A minibinder for the DsbD N-terminal domain-containing protein of Larkinella

The target, a thiol:disulfide interchange protein DsbD N-terminal domain-containing protein from Larkinella, has this sequence: MNPFTIRRLCRNSGAILLFVSTVACAQEAADITKWNVRLSKPTAKPGEVVDIIFSATINDTWKLYSSDFASDIGPLPTEFNFDKATSYALVGSVQAIHPKKTVDPAWDQPYTYFAKKAEFRQRVKVLTTGYQVKGTIKGLLCSSKNGLCIPFSEPFSVQ

The starting binder, a 65-residue miniprotein, has this one: QEEYTMSLEEAKSIAEKYPSYKEFRDAFLDVEFSENVTKVIGALAGIVGLKKAYEMLKEFVEENQ

The two are predicted to dock like this:
Amino acid sequence: MNPFTIRRLCRNSGAILLFVSTVACAQEAADITKWNVRLSKPTAKPGEVVDIIFSATINDTWKLYSSDFASDIGPLPTEFNFDKATSYALVGSVQAIHPKKTVDPAWDQPYTYFAKKAEFRQRVKVLTTGYQVKGTIKGLLCSSKNGLCIPFSEPFSVQ
Amino acid sequence: QEEYTMSLEEAKSIAEKYPSYKEFRDAFLDVEFSENVTKVIGALAGIVGLKKAYEMLKEFVEENQ
């Protein structure tokens, strides 16, 4: 018996026609979330501190894990990886803005997440003119309907 | 009714290429696996967690050498 065989739990009753409408069975992360990454100020001088604002919209019935909890057993925090650069310096860590908190009954572990909309902020100190902040956002999108988790890797660049 | 299956050959390849949980986790989050394998792992991760899913993969490979 192969333990890695997963049947899709598309309920065949007429009462669950919403699952049947997704005939394209492979939902991609880009179909579930839309990211927007921007600076809190359009122009900053060397020595100034600005925020990088990471915003996401999230399709109904999906959740995005937040970044402000510690676990790599079940829920995984969203990671923000910044490319090395000399034109700016990070100030503190990424802040999750008003995430929801819950405990997963399967693992009895607290975690934080977003539904519908997510916001994260990272303070940076500008060191030179023409600065550019690049990086990658990595994490999981999990369905509250069927428990499926889809990984994502979203590159960003702001200047 | 659709099925997603990770073959033993695919499981062996993953276990050899990613011999630690950290390497496996990073590959999964970077979407380095095929769509089929990603769906299987993602479904298991939602039920038992990603680390346990990795442990099950290693056990499957070990049991079917």
């Amino acid at each position: 018996m192969n333990p890695f065989t997963i049947r899709r739990l598309c309920r065949n009753s007429g009462a669950i026609l919403l699952f049947v409408s997704t005939v394209a069975c492979a939902q991609e992360a880009a179909d579930i979330t839309k990211w927007n990454v921007r600076l809190s100020k359009p122009t900053a001088k060397p020595g100034e501190v600005v925020d990088i604002i990471f915003s996401a919209t999230i399709n109904d019935t999906w959740k995005l894990y937040s970044s402000d909890f510690a676990s790599d057993i079940g829920p995984l925090p969203t990671e923000f990886n910044f490319d090395k650069a000399t034109s700016y310096a990070l100030v503190g860590s990424v802040q999750a803005i008003h995430p929801k908190k819950t405990v997963d009954p399967a693992w009895d572990q607290p975690y934080t997440y977003f539904a519908k909309k997510a916001e994260f902020r990272q303070r940076v100190k500008v060191l030179t003119t023409g600065y550019q902040v690049k990086g990658t956002i990595k994490g999981l999108l999990c369905s509250s309907k069927n428990g499926l988790c889809i990984p994502f890797s979203e590159p960003f660049s702001v200047q | 009714q659709e099925e997603y299956t990770m073959s033993l050959e695919e499981a062996k390849s993953i276990a050899e290429k990613y011999p630690s949980y950290k390497e496996f986790r990073d590959a999964f989050l970077d979407v380095e696996f095929s769509e089929n394998v990603t769906k299987v792992i993602g479904a298991l991760a939602g039920i038992v967690g990603l680390k346990k899913a990795y442990e099950m993969l290693k056990e499957f490979v070990e049991e079917n050498q």

The site centers on a stretch of target strands running from K138 to S153. At the start, the binder's second helix lays F28 and L29 on target L140, and its third helix meets target C149 and P151. The binder's first strand and parts of its last two helices contact the target's N-terminal segment around F4. Plausible as they may look, all the structures and binding effects here are computed, and none is measured. Each round alters the parent, meaning the best design so far.

Does F28R, in the binder's second helix, reduce binding to the target? Yes, the prediction is a large drop. F28 rests on target L140 and P151, and with arginine the complex can no longer be modelled reliably. A charged group probably makes a poor replacement for an aromatic ring on this nonpolar patch.

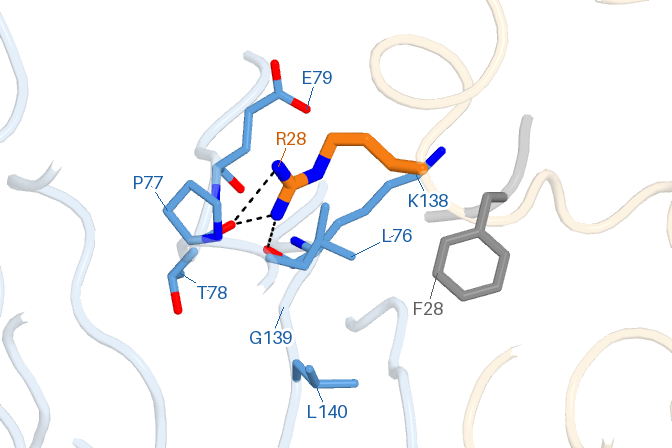
F28R near target L76, E79 and L140, with the old side chain gray, the new one orange and target residues blue. These views use one predicted model apiece and draw its polar contacts as dashes; a bond that most other predictions lack is treated as absent in the text.

Say we engineer V40A into the third helix. Gain, loss, or no real change in binding? A predicted gain, and this becomes the parent. Alanine still touches target F4, as valine does, and binder K39 picks up target I150, although binder E3 loses its salt bridge to target R7 and binder F60 leaves F4. The smaller side chain may let the helix settle more comfortably.

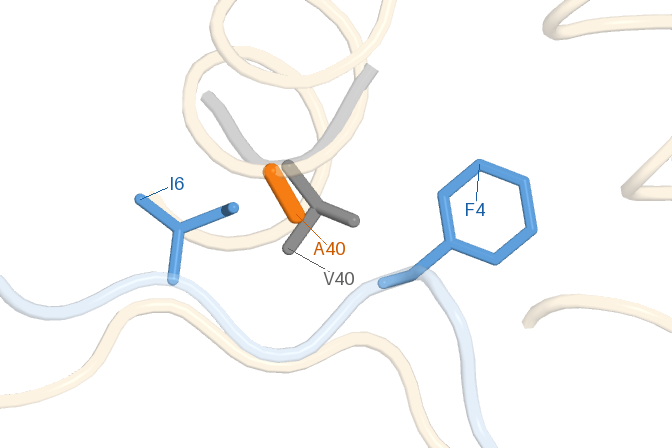
V40A beside target F4 and I6.

How would V31G, in the loop after the second helix, change the interaction? It is predicted to strengthen it, so it joins V40A in the parent. Valine lies against target P151; glycine makes no lasting contact, but binder L29 now reaches that proline. Perhaps a more flexible loop lets the leucine take over.

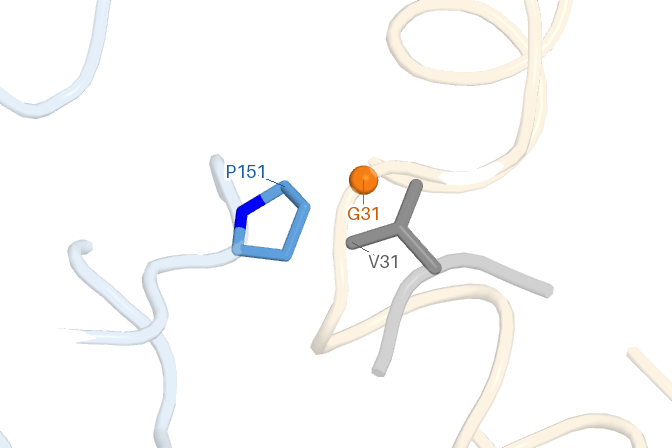
V31G beside target P151.

Does S34P, further along that loop, reduce binding? No, predicted binding holds, and the parent stays. Neither serine nor proline keeps in touch with the target, so the more rigid residue seems to be tolerated without adding anything.

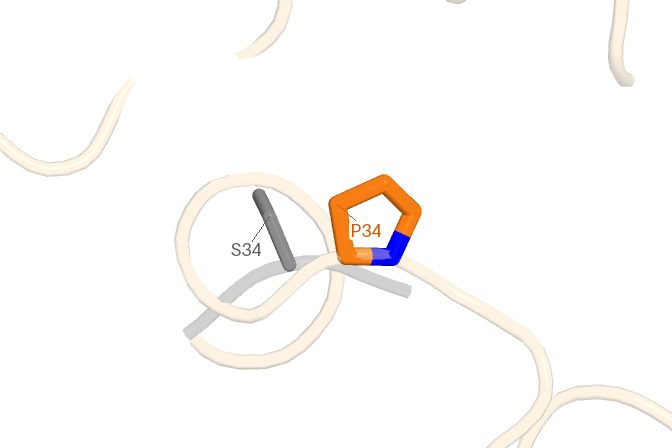
S34P, with no target residue near enough to draw.

Suppose we put V48I into the third helix. Gain, loss, or neither? No real change is predicted, and it is not kept. Valine only grazes target W107, while the isoleucine variant makes a backbone hydrogen bond to it. That bond needs no particular binder side chain, so the extra carbon may have little to do.

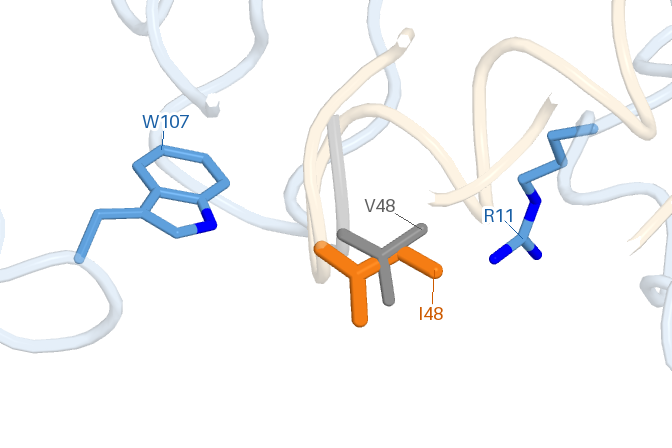
V48I near target R11 and W107.

What would E35L/F60Y, in the third and fourth helices, do to the interaction? Probably nothing, by the prediction, and the parent stands. Binder E35 brushes target A26 and binder F60 sits on target N2 and P3, whereas neither replacement holds a contact. This suggests that those contacts contribute little.

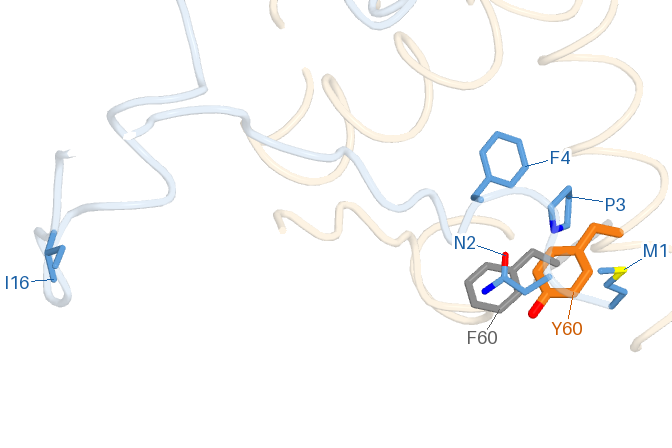
F60Y near target N2, P3, F4 and I16.

Does L44F/N64H weaken binding? Yes, modelled binding falls, and the pair is dropped. In the third helix, L44 lies on target F4, and phenylalanine gives up that contact. Position 64, at the end of the fourth helix, stays clear of the target with either residue. The lost packing is a possible cause, but we cannot separate the two substitutions.

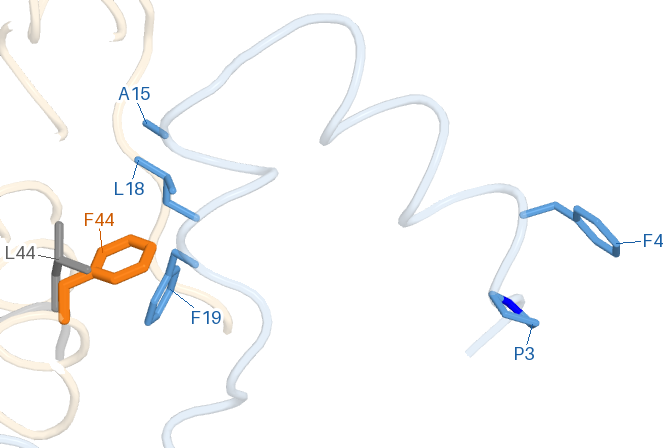
L44F near target P3, F4, L18 and F19.

Say we build L29K into the second helix. Do we gain, lose or stay level? We lose heavily in the prediction. Leucine nestles among target L76, K138, G139, L140 and P151. Lysine keeps only L76 from that group and forms a salt bridge with target E79, while the binder shifts position. The new charge pair apparently cannot repay the loss of so much close packing.

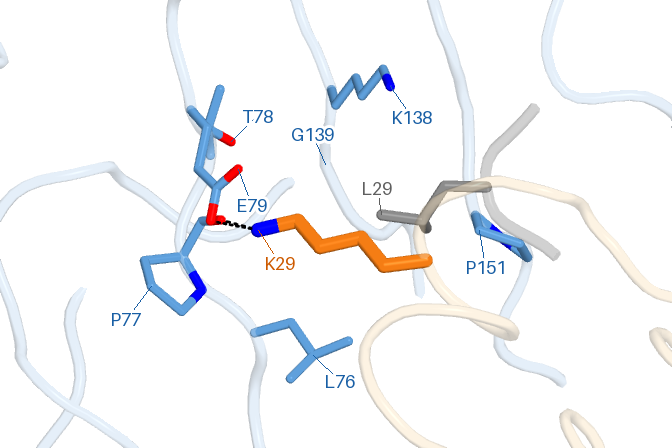
L29K among target L76, E79, K138, G139 and P151.

How would L44Y alone affect the interaction? It is expected to leave it much the same, so the parent remains. Tyrosine, like phenylalanine, lets go of target F4. That contact therefore looks dispensable, and its loss alone is a weak explanation for the result with L44F/N64H.

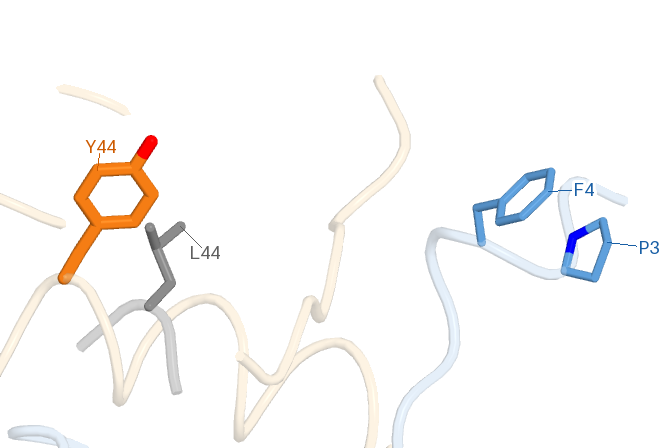
L44Y near target P3 and F4.

Does G46S/V48I, both in the third helix, reduce binding? Yes, predicted binding falls sharply. Glycine 46 skims target G147 and C149; serine hydrogen-bonds to the G147 backbone and presses on C149, while position 48 still only brushes target W107. Meanwhile, binder G42 loses its backbone hydrogen bond with C149. Since V48I alone is neutral, suspicion falls on the serine, whose particular contacts may displace that bond.

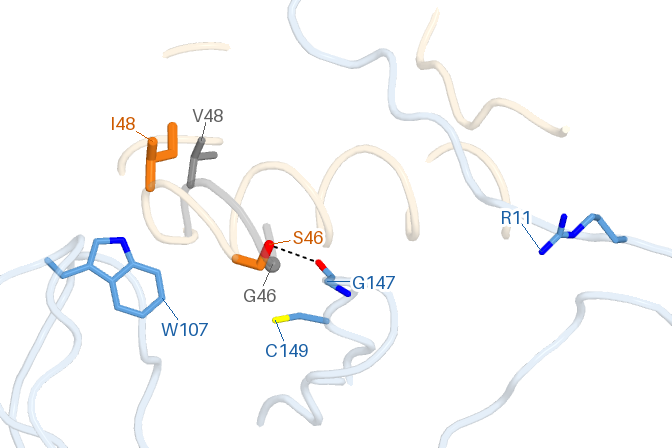
G46S/V48I near target W107, G147 and C149.

Suppose we reverse a charge in the third helix with K39E. Gain, loss, or no real change? No real change in computed binding, so lysine stays. It lies along target L148 and I150. Glutamate keeps L148 but trades I150 for target I6 and a salt bridge with target R8, and the exchange seems to come out even.

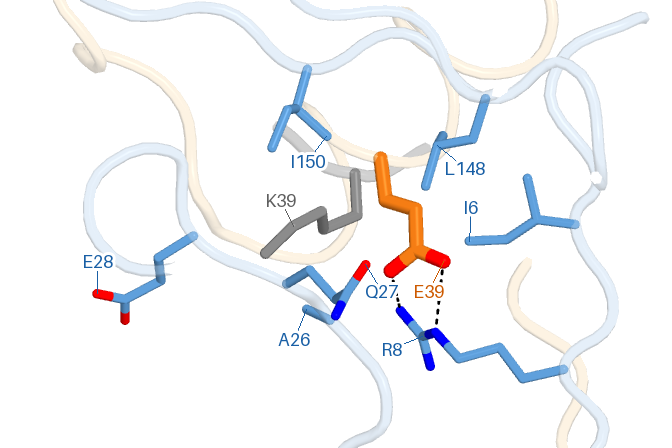
K39E among target I6, R8, L148 and I150.

How would L44H/G46K change the interaction? It is predicted to weaken it greatly. Histidine keeps leucine's contact with target F4 and hydrogen-bonds to the backbone of target P3. Lysine, where glycine makes only glancing contact, spreads over target C142 and G147 to C149 and hydrogen-bonds to the backbone of target S143. These added contacts do not explain the loss, and neither substitution can be singled out.

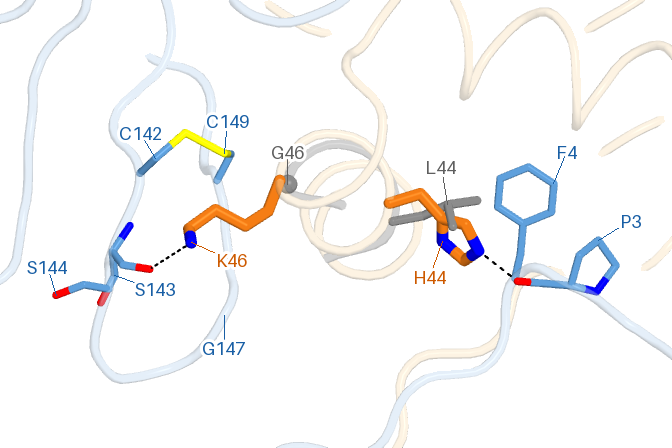
L44H/G46K near target P3, F4, S143, G147 and C149.

Does L44I cost any binding? No, the prediction is about level, and leucine is retained. Isoleucine sits on target F4 as leucine does, and binder M56 now touches it too. Little change is what we might expect from swapping such similar nonpolar side chains.

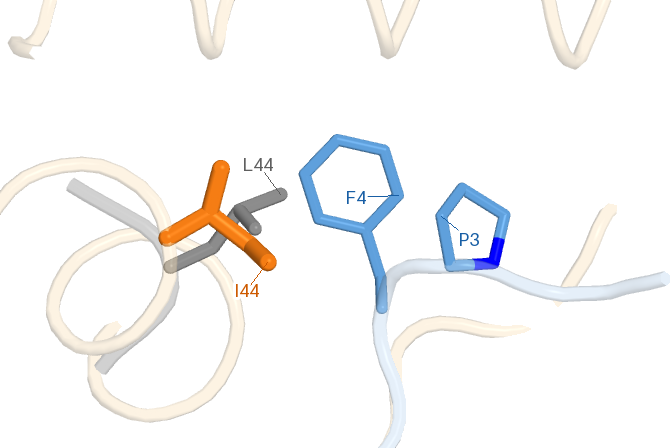
L44I beside target P3 and F4.

Say we engineer V48I/E59D into the binder. Better, worse or the same? Much the same in the model, and the parent carries on. Position 48 grazes target W107 before and after, and position 59, in the fourth helix, has no stable target contact with either acid. Both substitutions are conservative and appear peripheral here.

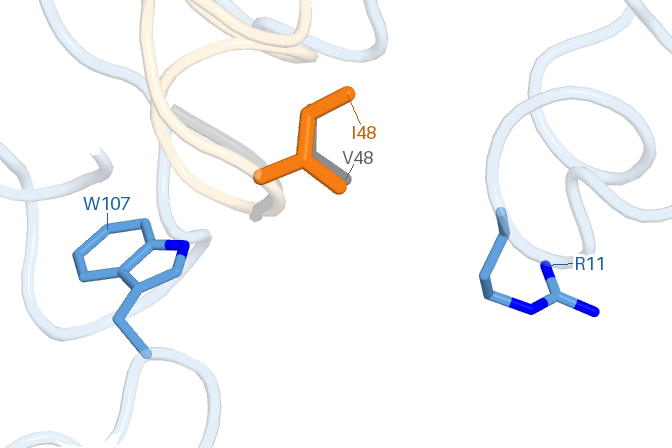
V48I next to target R11 and W107.

How would D30F, in the second helix, alter the interaction? It is predicted to weaken it severely. Aspartate forms a salt bridge with target K138 and a hydrogen bond with target S153. Phenylalanine can supply neither, and no dependable bound arrangement emerges. This spot seems to need a polar partner, although it is right beside the nonpolar patch.

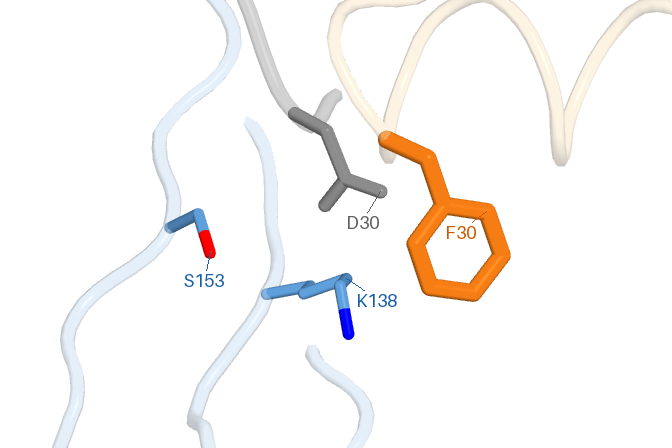
D30F beside target K138 and S153.

Does G46E/K52G reduce binding? No, it increases predicted binding, and both substitutions enter the parent. Where glycine barely reaches, glutamate lies against target S143, G147, L148 and C149 and hydrogen-bonds to target S144. In the fourth helix, K52 has no regular contact, while its glycine replacement brushes target I73 and neighboring binder K51 comes to rest there. Position 46 evidently has room for a side chain, and a carboxylate suits a serine partner, but either substitution could supply the gain.

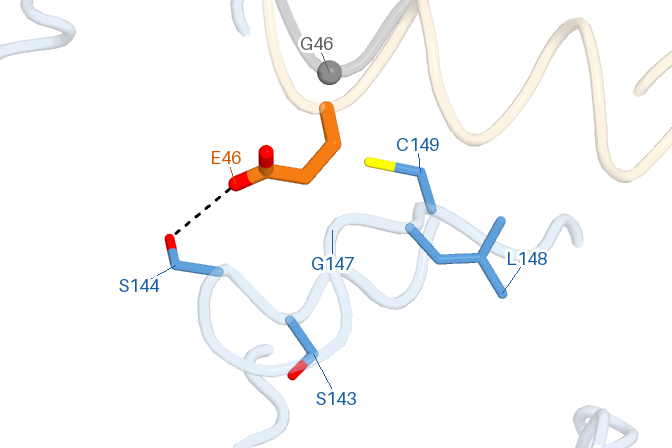
G46E against target S143, S144, G147, L148 and C149.

Suppose we introduce G42H into the third helix. Gain, loss, or no real change? A large predicted loss. G42 makes a backbone-to-backbone hydrogen bond with target C149, and the histidine variant yields no trustworthy complex. Having no side chain probably lets the two backbones approach, and a ring would hold them apart.

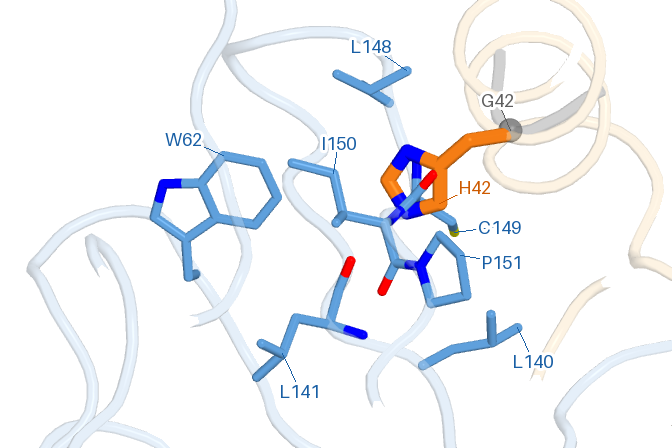
G42H, laid onto the parent's pose, near target L140, C149, I150 and P151.

The best design overall is V40A/V31G/G46E/K52G, with a confidently modelled interface and far better predicted binding than the start. Its sequence is: QEEYTMSLEEAKSIAEKYPSYKEFRDAFLDGEFSENVTKAIGALAEIVGLKGAYEMLKEFVEENQ

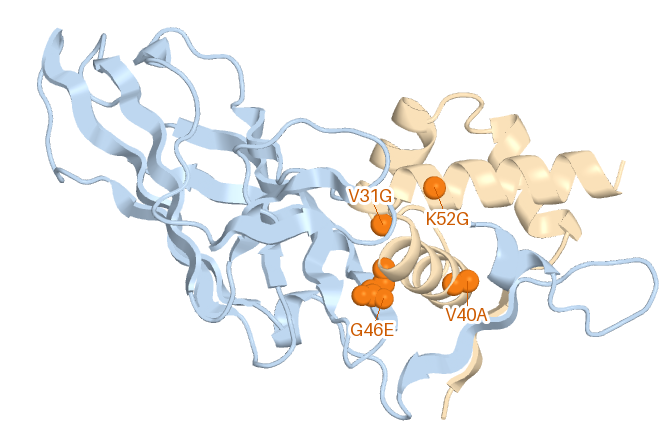
The whole final complex, with the target pale blue, the binder pale orange and side chains that differ from the start as orange spheres.

So what does this target want from a binder? The predictions favor nonpolar side chains at binder 28 and 29, covering target L140 and P151, an aspartate at 30 facing target K138, and a glycine at 42 against the C149 backbone. They also favor small residues at 31 and 40, and glutamate at 46, reaching target S144, together with glycine at 52. The substitutions tried at 34, 35, 39, 48, 59 and 60 appear to matter little, and 44 accepts isoleucine or tyrosine.

The predictions argue against positive charge at 28 or 29 and bulky rings at 30 or 42. Serine and lysine at 46 also deserve caution, though each is tested only alongside another substitution. A new hydrogen bond or salt bridge is no assurance of better predicted binding, especially when it comes at the expense of the central packing or the backbone bond to C149.